# Shaping a nanobody against a DUF1330 protein

The starting design is a 122-residue nanobody that sits across strands, loops and a helical patch of a DUF1330 domain-containing protein from Actinomycetota. All structures and binding outcomes here are computed predictions, and none comes from an assay.

Target sequence: MQHIEANDAAIDAMRALDPTESIIMLNLLKFRDIALEGFGVDGMTGGQAFRRYGELNDAEDVKFGGDPIWMGLAKNTVIGDEDWDLAILVRYPTRQHFIDKLDNAKYREISKVRHAALLDSRLVELSQLIPAP

Starting nanobody: EVQLVESGGGLVQPGGSLRLSCAASGFDFDRFLMSWVRQAPGKGLEWIGEINVVDKTRYNPSLKSLVTISRDNSKNTLYLQMNSLRAEDTATYYCTAEESFTIGGSASMEYWGQGTTVTVSS

The predicted pose of the binder on its target:
């Protein structure tokens, strides 16, 4: 089962939580072999399209506060049968910053490039127990 | 100066096998995503596959059963093994290099070799 787009019920649940809590978003990402056509990345691999999304996203993160504090290329799945390409931990100063990003019309246009790039993903909200390195 | 130089092309009979090499210099080879792309006469570019800095490979689904990509970091060399070659595999084969993902996001540089020609004909 492919999971690329945000879950509306989960986002609604987040809106009910303390908007000032600092959060970390865990991203697990699997790239398409070839990016979807019609999203401004025609002819790119999924990885190239995701890098393009990253460039567009970084330009917007000045106002939404997303801070990628850890990134790793996936090598082996030691337990389970999922196959990932990239893992990212993104810190937001508050939960509201993340929600504001998802609600932003310009980000919603940018996220179409993410859709074109990814075959599968997980986006999981975390509370930090031990500081990131 | 970044250089990518492909070799190993030539004439091969249908059903045969061929191994292409791409010698790289002028950059930290083990920090780049390396790819193979081909262009058949009169056709557009077709991505064959890639190998990333942790040696994970990805292939064009239409070619996956026919090709294998590998790299030897000690020799700064990328390889493409092709098997069961068909006339439609006649093309110019290029290697490419681009920087891997980094925190802070930077514009990636993409480098191309000059290509090596493979002709599959009886």

Residues are numbered sequentially along each chain, without an antibody numbering scheme. In the binder's CDR2 loop, Lys56 and Arg58 form salt bridges with target aspartates, while Val53 and Val54 rest on target Leu73. From the framework, Trp47 lies against target Ile34 and Thr45, and Pro61 against target Asp33. In CDR3, Phe101 and Ile103 meet largely hydrophobic surfaces, while Glu98, Glu99 and Ser108 gather around target Arg51.

Each mutant is compared with the parent, meaning the best design so far.

## CDR3 and the surface around target Phe50

Assume binder Gly105 is changed to Gln and Glu110 to Ser. Is binding predicted to drop? No, it is predicted to stay about level, and the parent is kept. Gly105 only grazes target Asp58, as Glu110 does target Gln48, and neither replacement makes a lasting contact. Both positions appear peripheral, with little to lose.

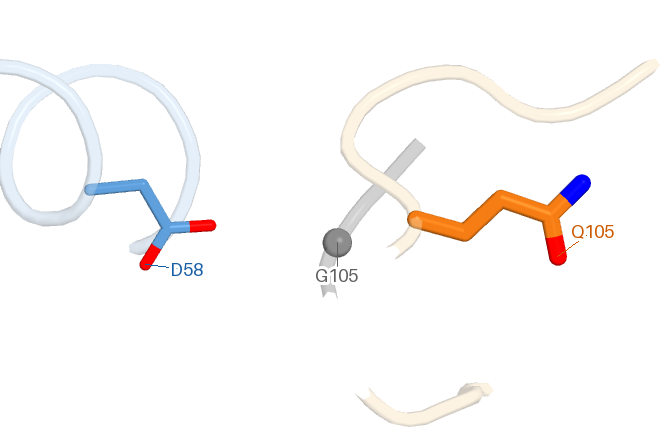
Gly105 to Gln near target Asp58, with the old side chain in gray, the new one in orange and target residues in blue. Here and below, any dashes link polar atoms that lie close in one sampled model; the text goes by what most predictions agree on, which may be fewer bonds.

Does swapping binder Phe101 to Ile reduce affinity? Yes, predicted affinity decreases, and the swap is dropped. The parent's ring nestles against target Phe31, Phe50, Arg51 and Leu86, whereas the mutant cannot be placed reliably. Isoleucine is hydrophobic too, but it is smaller and branched, so it probably cannot cover the same surface.

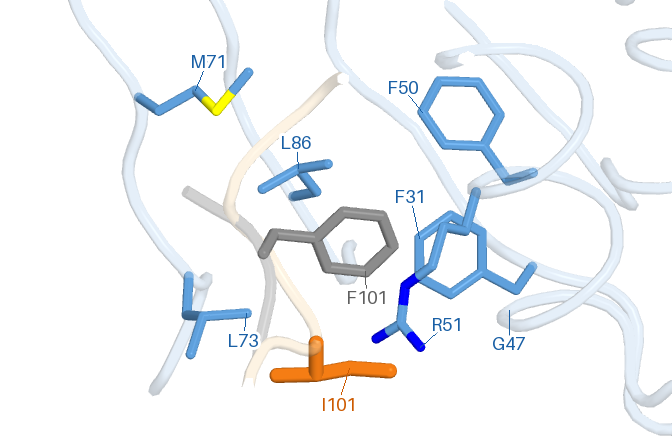
Phe101 to Ile among target residues including Phe31, Phe50, Arg51 and Leu86.

Does binder Phe101 to Asn tend to improve or spoil binding? It is predicted to spoil it, so Phe101 stays. Again the mutant's position is uncertain. A small polar amide is a poor match for the ring's mostly oily neighbors, and the two swaps together suggest that size and aromatic shape matter here.

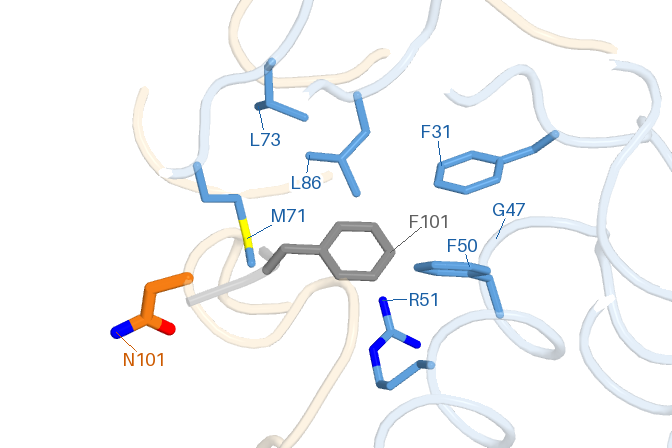
Phe101 to Asn, with nearby target residues including Phe31, Phe50, Arg51 and Leu86.

## CDR2 and the target's aspartates

Should the mutant with binder Arg58 to Tyr be considered a downgrade from the parent? Yes, it is a large predicted downgrade and is set aside. Arg58 forms salt bridges with target Asp33 and Asp85 and a hydrogen bond to the backbone of target Phe31. No dependable pose emerges with tyrosine, plausibly because a neutral ring cannot replace a positive charge between these acids.

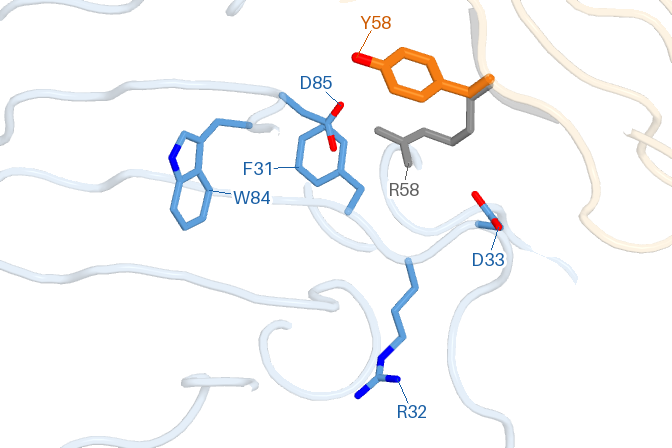
Arg58 to Tyr, with the mutant laid onto the parent's pose near target Phe31, Asp33 and Asp85.

With binder Glu50 to Asp and Lys56 to Arg together, in which direction does binding move, if any? Sharply downward in the prediction, and neither swap is kept. In the parent, Glu50 skims target Thr45, while Lys56 pairs with target Asp83 and Asp85 and hydrogen bonds to the backbone of target Trp84. The mutant has no trustworthy pose. Both swaps preserve charge, which points to reach or shape as the problem, but their effects cannot be separated.

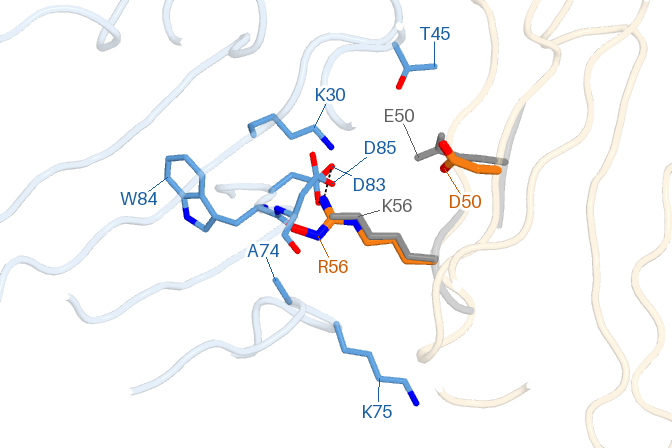
Lys56 to Arg and Glu50 to Asp, with target residues including Thr45, Asp83, Trp84 and Asp85.

Can you tell whether binder Glu50 to Arg damages the interface? Yes, binding is expected to suffer greatly, so Glu50 remains. Its faint contact with target Thr45 does not explain such a loss, and the mutant's placement is unresolved. One possibility is that the longer, oppositely charged side chain disturbs the binder's own arrangement around Arg58.

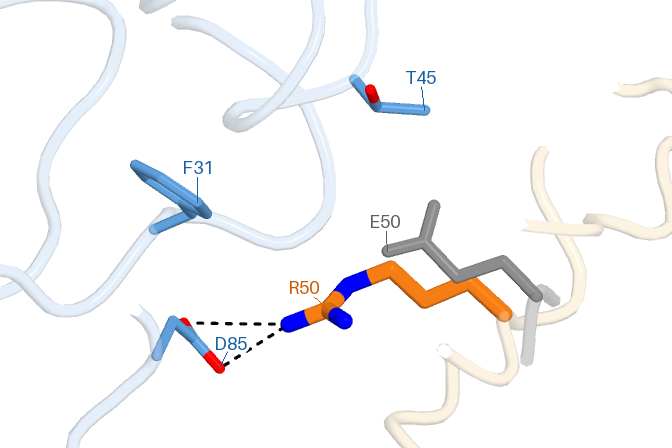
Glu50 to Arg, shown with target Phe31, Thr45 and Asp85.

## CDR3 along the target's strands and helix

Suppose binder Thr102 is changed to Phe. Is binding predicted to fall? No, it is predicted to hold roughly level, and the parent stands. Threonine only brushes target Met71, whereas phenylalanine presses against target Met71, Leu73 and Leu86. Meanwhile, binder Phe101 loses its packing with target Phe31, Phe50 and Leu86. The neighboring rings seem to compete, so that the gain at one position is paid for at the next.

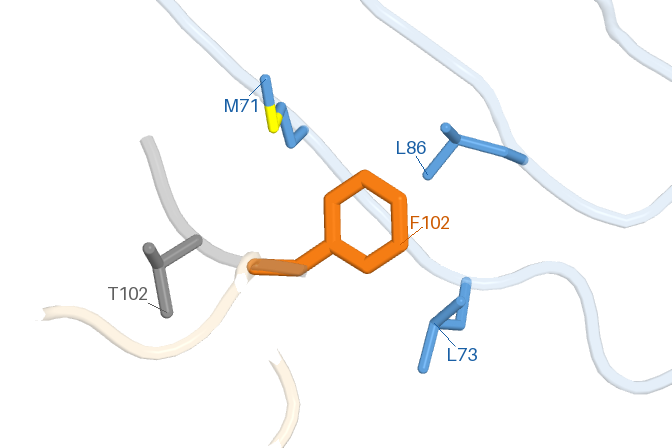
Thr102 to Phe beside target Met71, Leu73 and Leu86.

Do binder Gly104 to Arg and Ser108 to Tyr together reduce affinity? No, predicted affinity increases, and this mutant becomes the parent. Gly104 lightly touches target Asp58, and arginine extends that light contact to target Gly66 and Pro68. Tyr108 rests on target Arg51, as serine does. A positive charge may suit the acidic surroundings of position 104, and a ring may offer Arg51 a broader face, but this pair does not show how much either contributes.

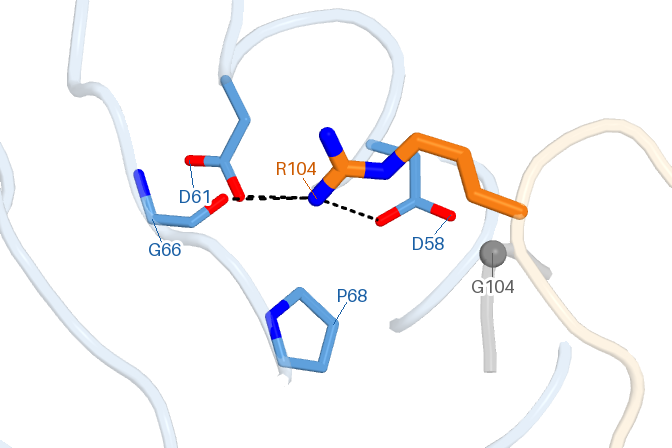
Gly104 to Arg near target Asp58, Asp61, Gly66 and Pro68.

Is binder Glu99 to Thr likely to help or hurt binding? It is predicted to help, and the swap is carried forward. Glu99 hydrogen bonds to target Arg51 through its backbone, while Thr99 has no consistent target contact in this model. The contacts therefore do not explain the gain. Removing a negative charge may help against a target rich in acids.

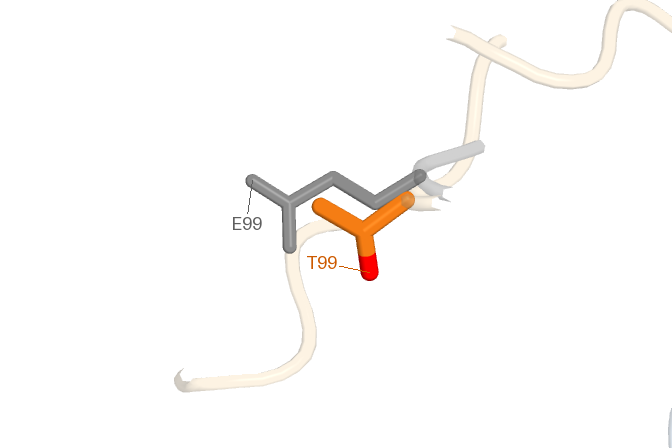
Glu99 to Thr, with no target residue close enough to be drawn.

## Around target Leu73 and Asp85

Would binder Val53 to Ile count as a step down from the parent? No, it is predicted to be essentially a lateral move, and valine is retained. In the current parent Val53 scarcely reaches target Leu73, while the larger isoleucine lies against it. There is room for the extra carbon, but filling it brings no clear benefit.

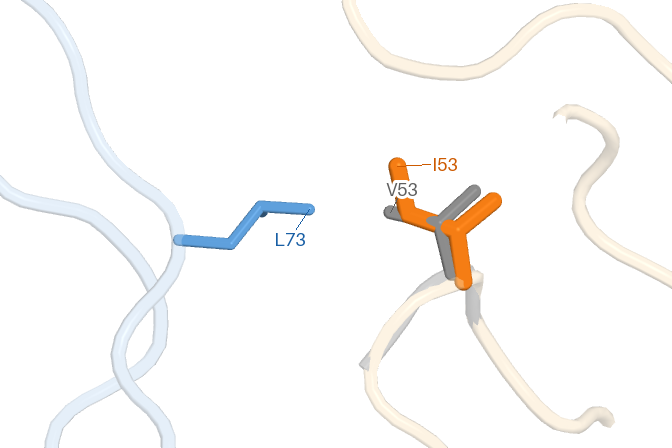
Val53 to Ile next to target Leu73.

For binder Arg58 to Tyr combined with Ser100 to Phe, which way does binding go? Steeply downward, as computed, and both swaps are discarded. Phe100 turns serine's slight touch on target Leu73 into packing. Tyr58 leans on target Asp85 and hydrogen bonds to it, but arginine's salt bridges and its bond to the target Phe31 backbone are gone.

The rest of the interface shifts too. Binder Lys56 comes close to the like-charged target Lys30, and binder Glu98 loses a hydrogen bond to target Gln48. Binder Phe101 trades target Phe31 for Met71, and binder Pro61 gains contact with target Ile34. Since Arg58 to Tyr alone fares badly in the starting design, it is the likelier cause.

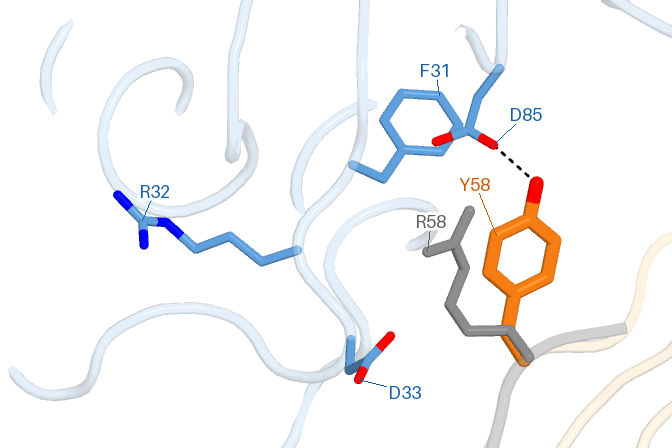
Arg58 to Tyr, shown with target Phe31, Arg32, Asp33 and Asp85.

Would you expect binder Arg58 to Lys to harm the interface? No, modelled binding holds about steady, and the parent keeps its arginine. Lysine retains the salt bridge with target Asp85 while giving up the contacts with target Asp33 and Phe31. Set beside the tyrosine mutants, this suggests that a positive charge near Asp85 matters more than arginine's full network.

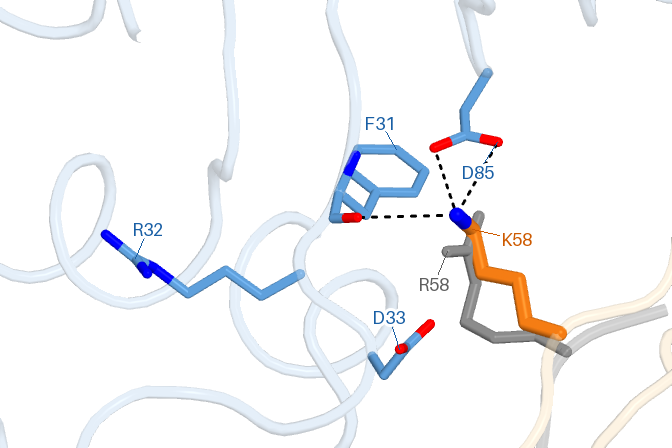
Arg58 to Lys, shown with target Phe31, Arg32, Asp33 and Asp85.

## The target stretch from Asp67 to Lys75

Assume binder Arg104 is changed to Leu. Is binding predicted to weaken? Yes, it is predicted to drop, so Arg104 stays. In this parent arginine forms a salt bridge with target Asp67, whereas leucine merely grazes target Met71. Binder Lys56 and Arg58 also end up near the positive target Lys30. The result supports a role for charge at position 104, although that distant repulsion may contribute.

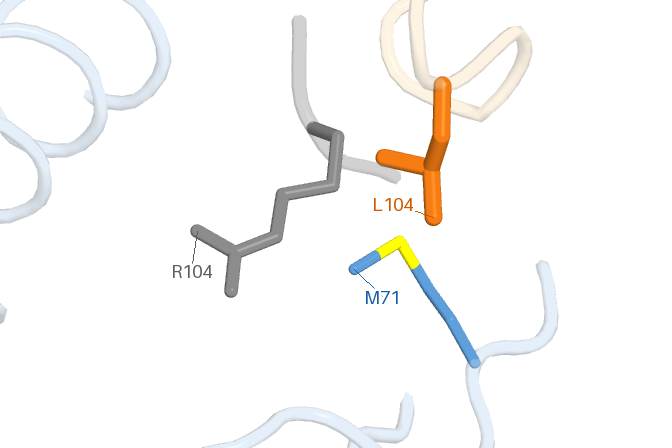
Arg104 to Leu near target Met71, with the parent laid onto the mutant's pose.

Does binder Val54 to Phe lower affinity? Yes, computed affinity falls a long way, and the swap is rejected. Both side chains lie against target Leu73 and Lys75, so the contact partners do not account for the difference. A bulky ring may fit poorly in a space that suits compact valine.

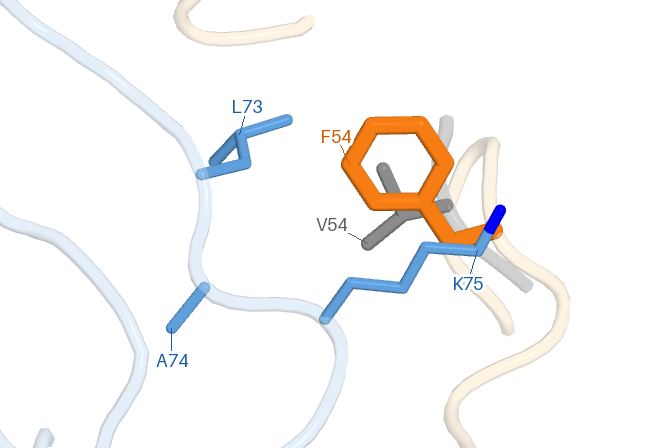
Val54 to Phe beside target Leu73, Ala74 and Lys75.

Does binder Ile103 to Leu tend to improve binding or spoil it? It is predicted to improve it, and the swap is kept. Leucine preserves isoleucine's packing against target Trp70 and Met71 and also reaches target Pro68. The two residues are isomers, so the gain probably comes from shape, with leucine branching farther from the backbone.

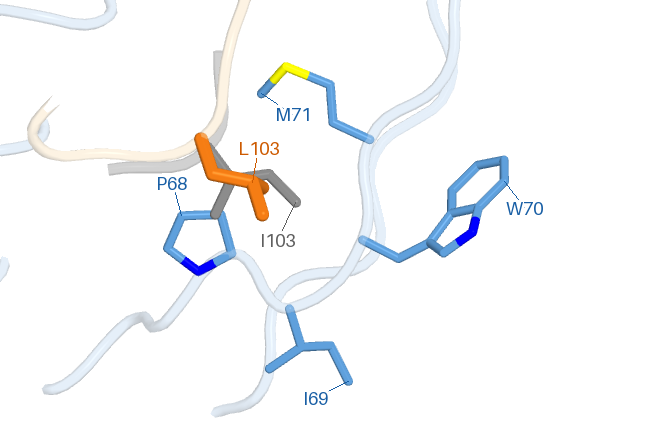
Ile103 to Leu alongside target Pro68, Ile69, Trp70 and Met71.

## The whole interface

The best design overall carries Glu99 to Thr, Ile103 to Leu, Gly104 to Arg and Ser108 to Tyr. It is predicted to bind far better than the start, and its interface is modelled with confidence.

Final nanobody: EVQLVESGGGLVQPGGSLRLSCAASGFDFDRFLMSWVRQAPGKGLEWIGEINVVDKTRYNPSLKSLVTISRDNSKNTLYLQMNSLRAEDTATYYCTAETSFTLRGSAYMEYWGQGTTVTVSS

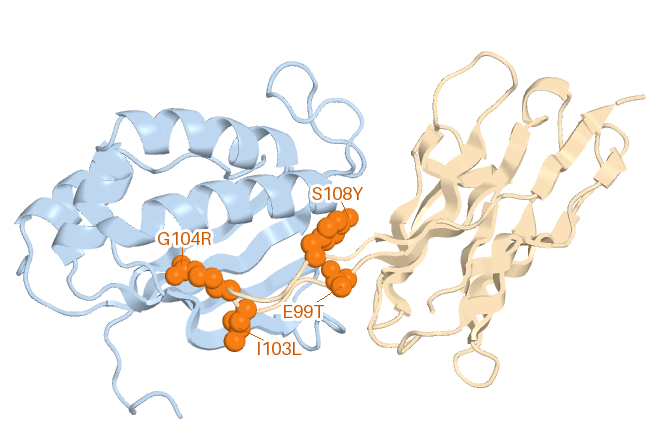
The final complex, with the target in pale blue, the binder in pale orange and side chains that differ from the start as orange spheres.

Against this target, the predictions favor a binder that combines well-fitted hydrophobic groups with positive charges facing acidic patches. In CDR3, that means an aromatic Phe101 against target Phe31, Phe50, Arg51 and Leu86, and Leu103 against target Pro68, Trp70 and Met71. Arg104 suits the acidic edge, where its partners vary between models and are target Asp58 and Asp61 in the final one. There, target Arg51 also meets binder Tyr108 and the backbone of Thr99 and Ser100, though the tyrosine's own contribution is untested.

In CDR2, the predictions favor a compact Val54, an arginine or lysine at position 58 facing target Asp85, and Glu50 and Lys56 left as they are. They argue against tyrosine at binder position 58, a bulky ring at 54, arginine at 50, smaller nonaromatic residues at 101 and leucine at 104. Extra packing at binder position 53 or 102 brings no clear predicted gain.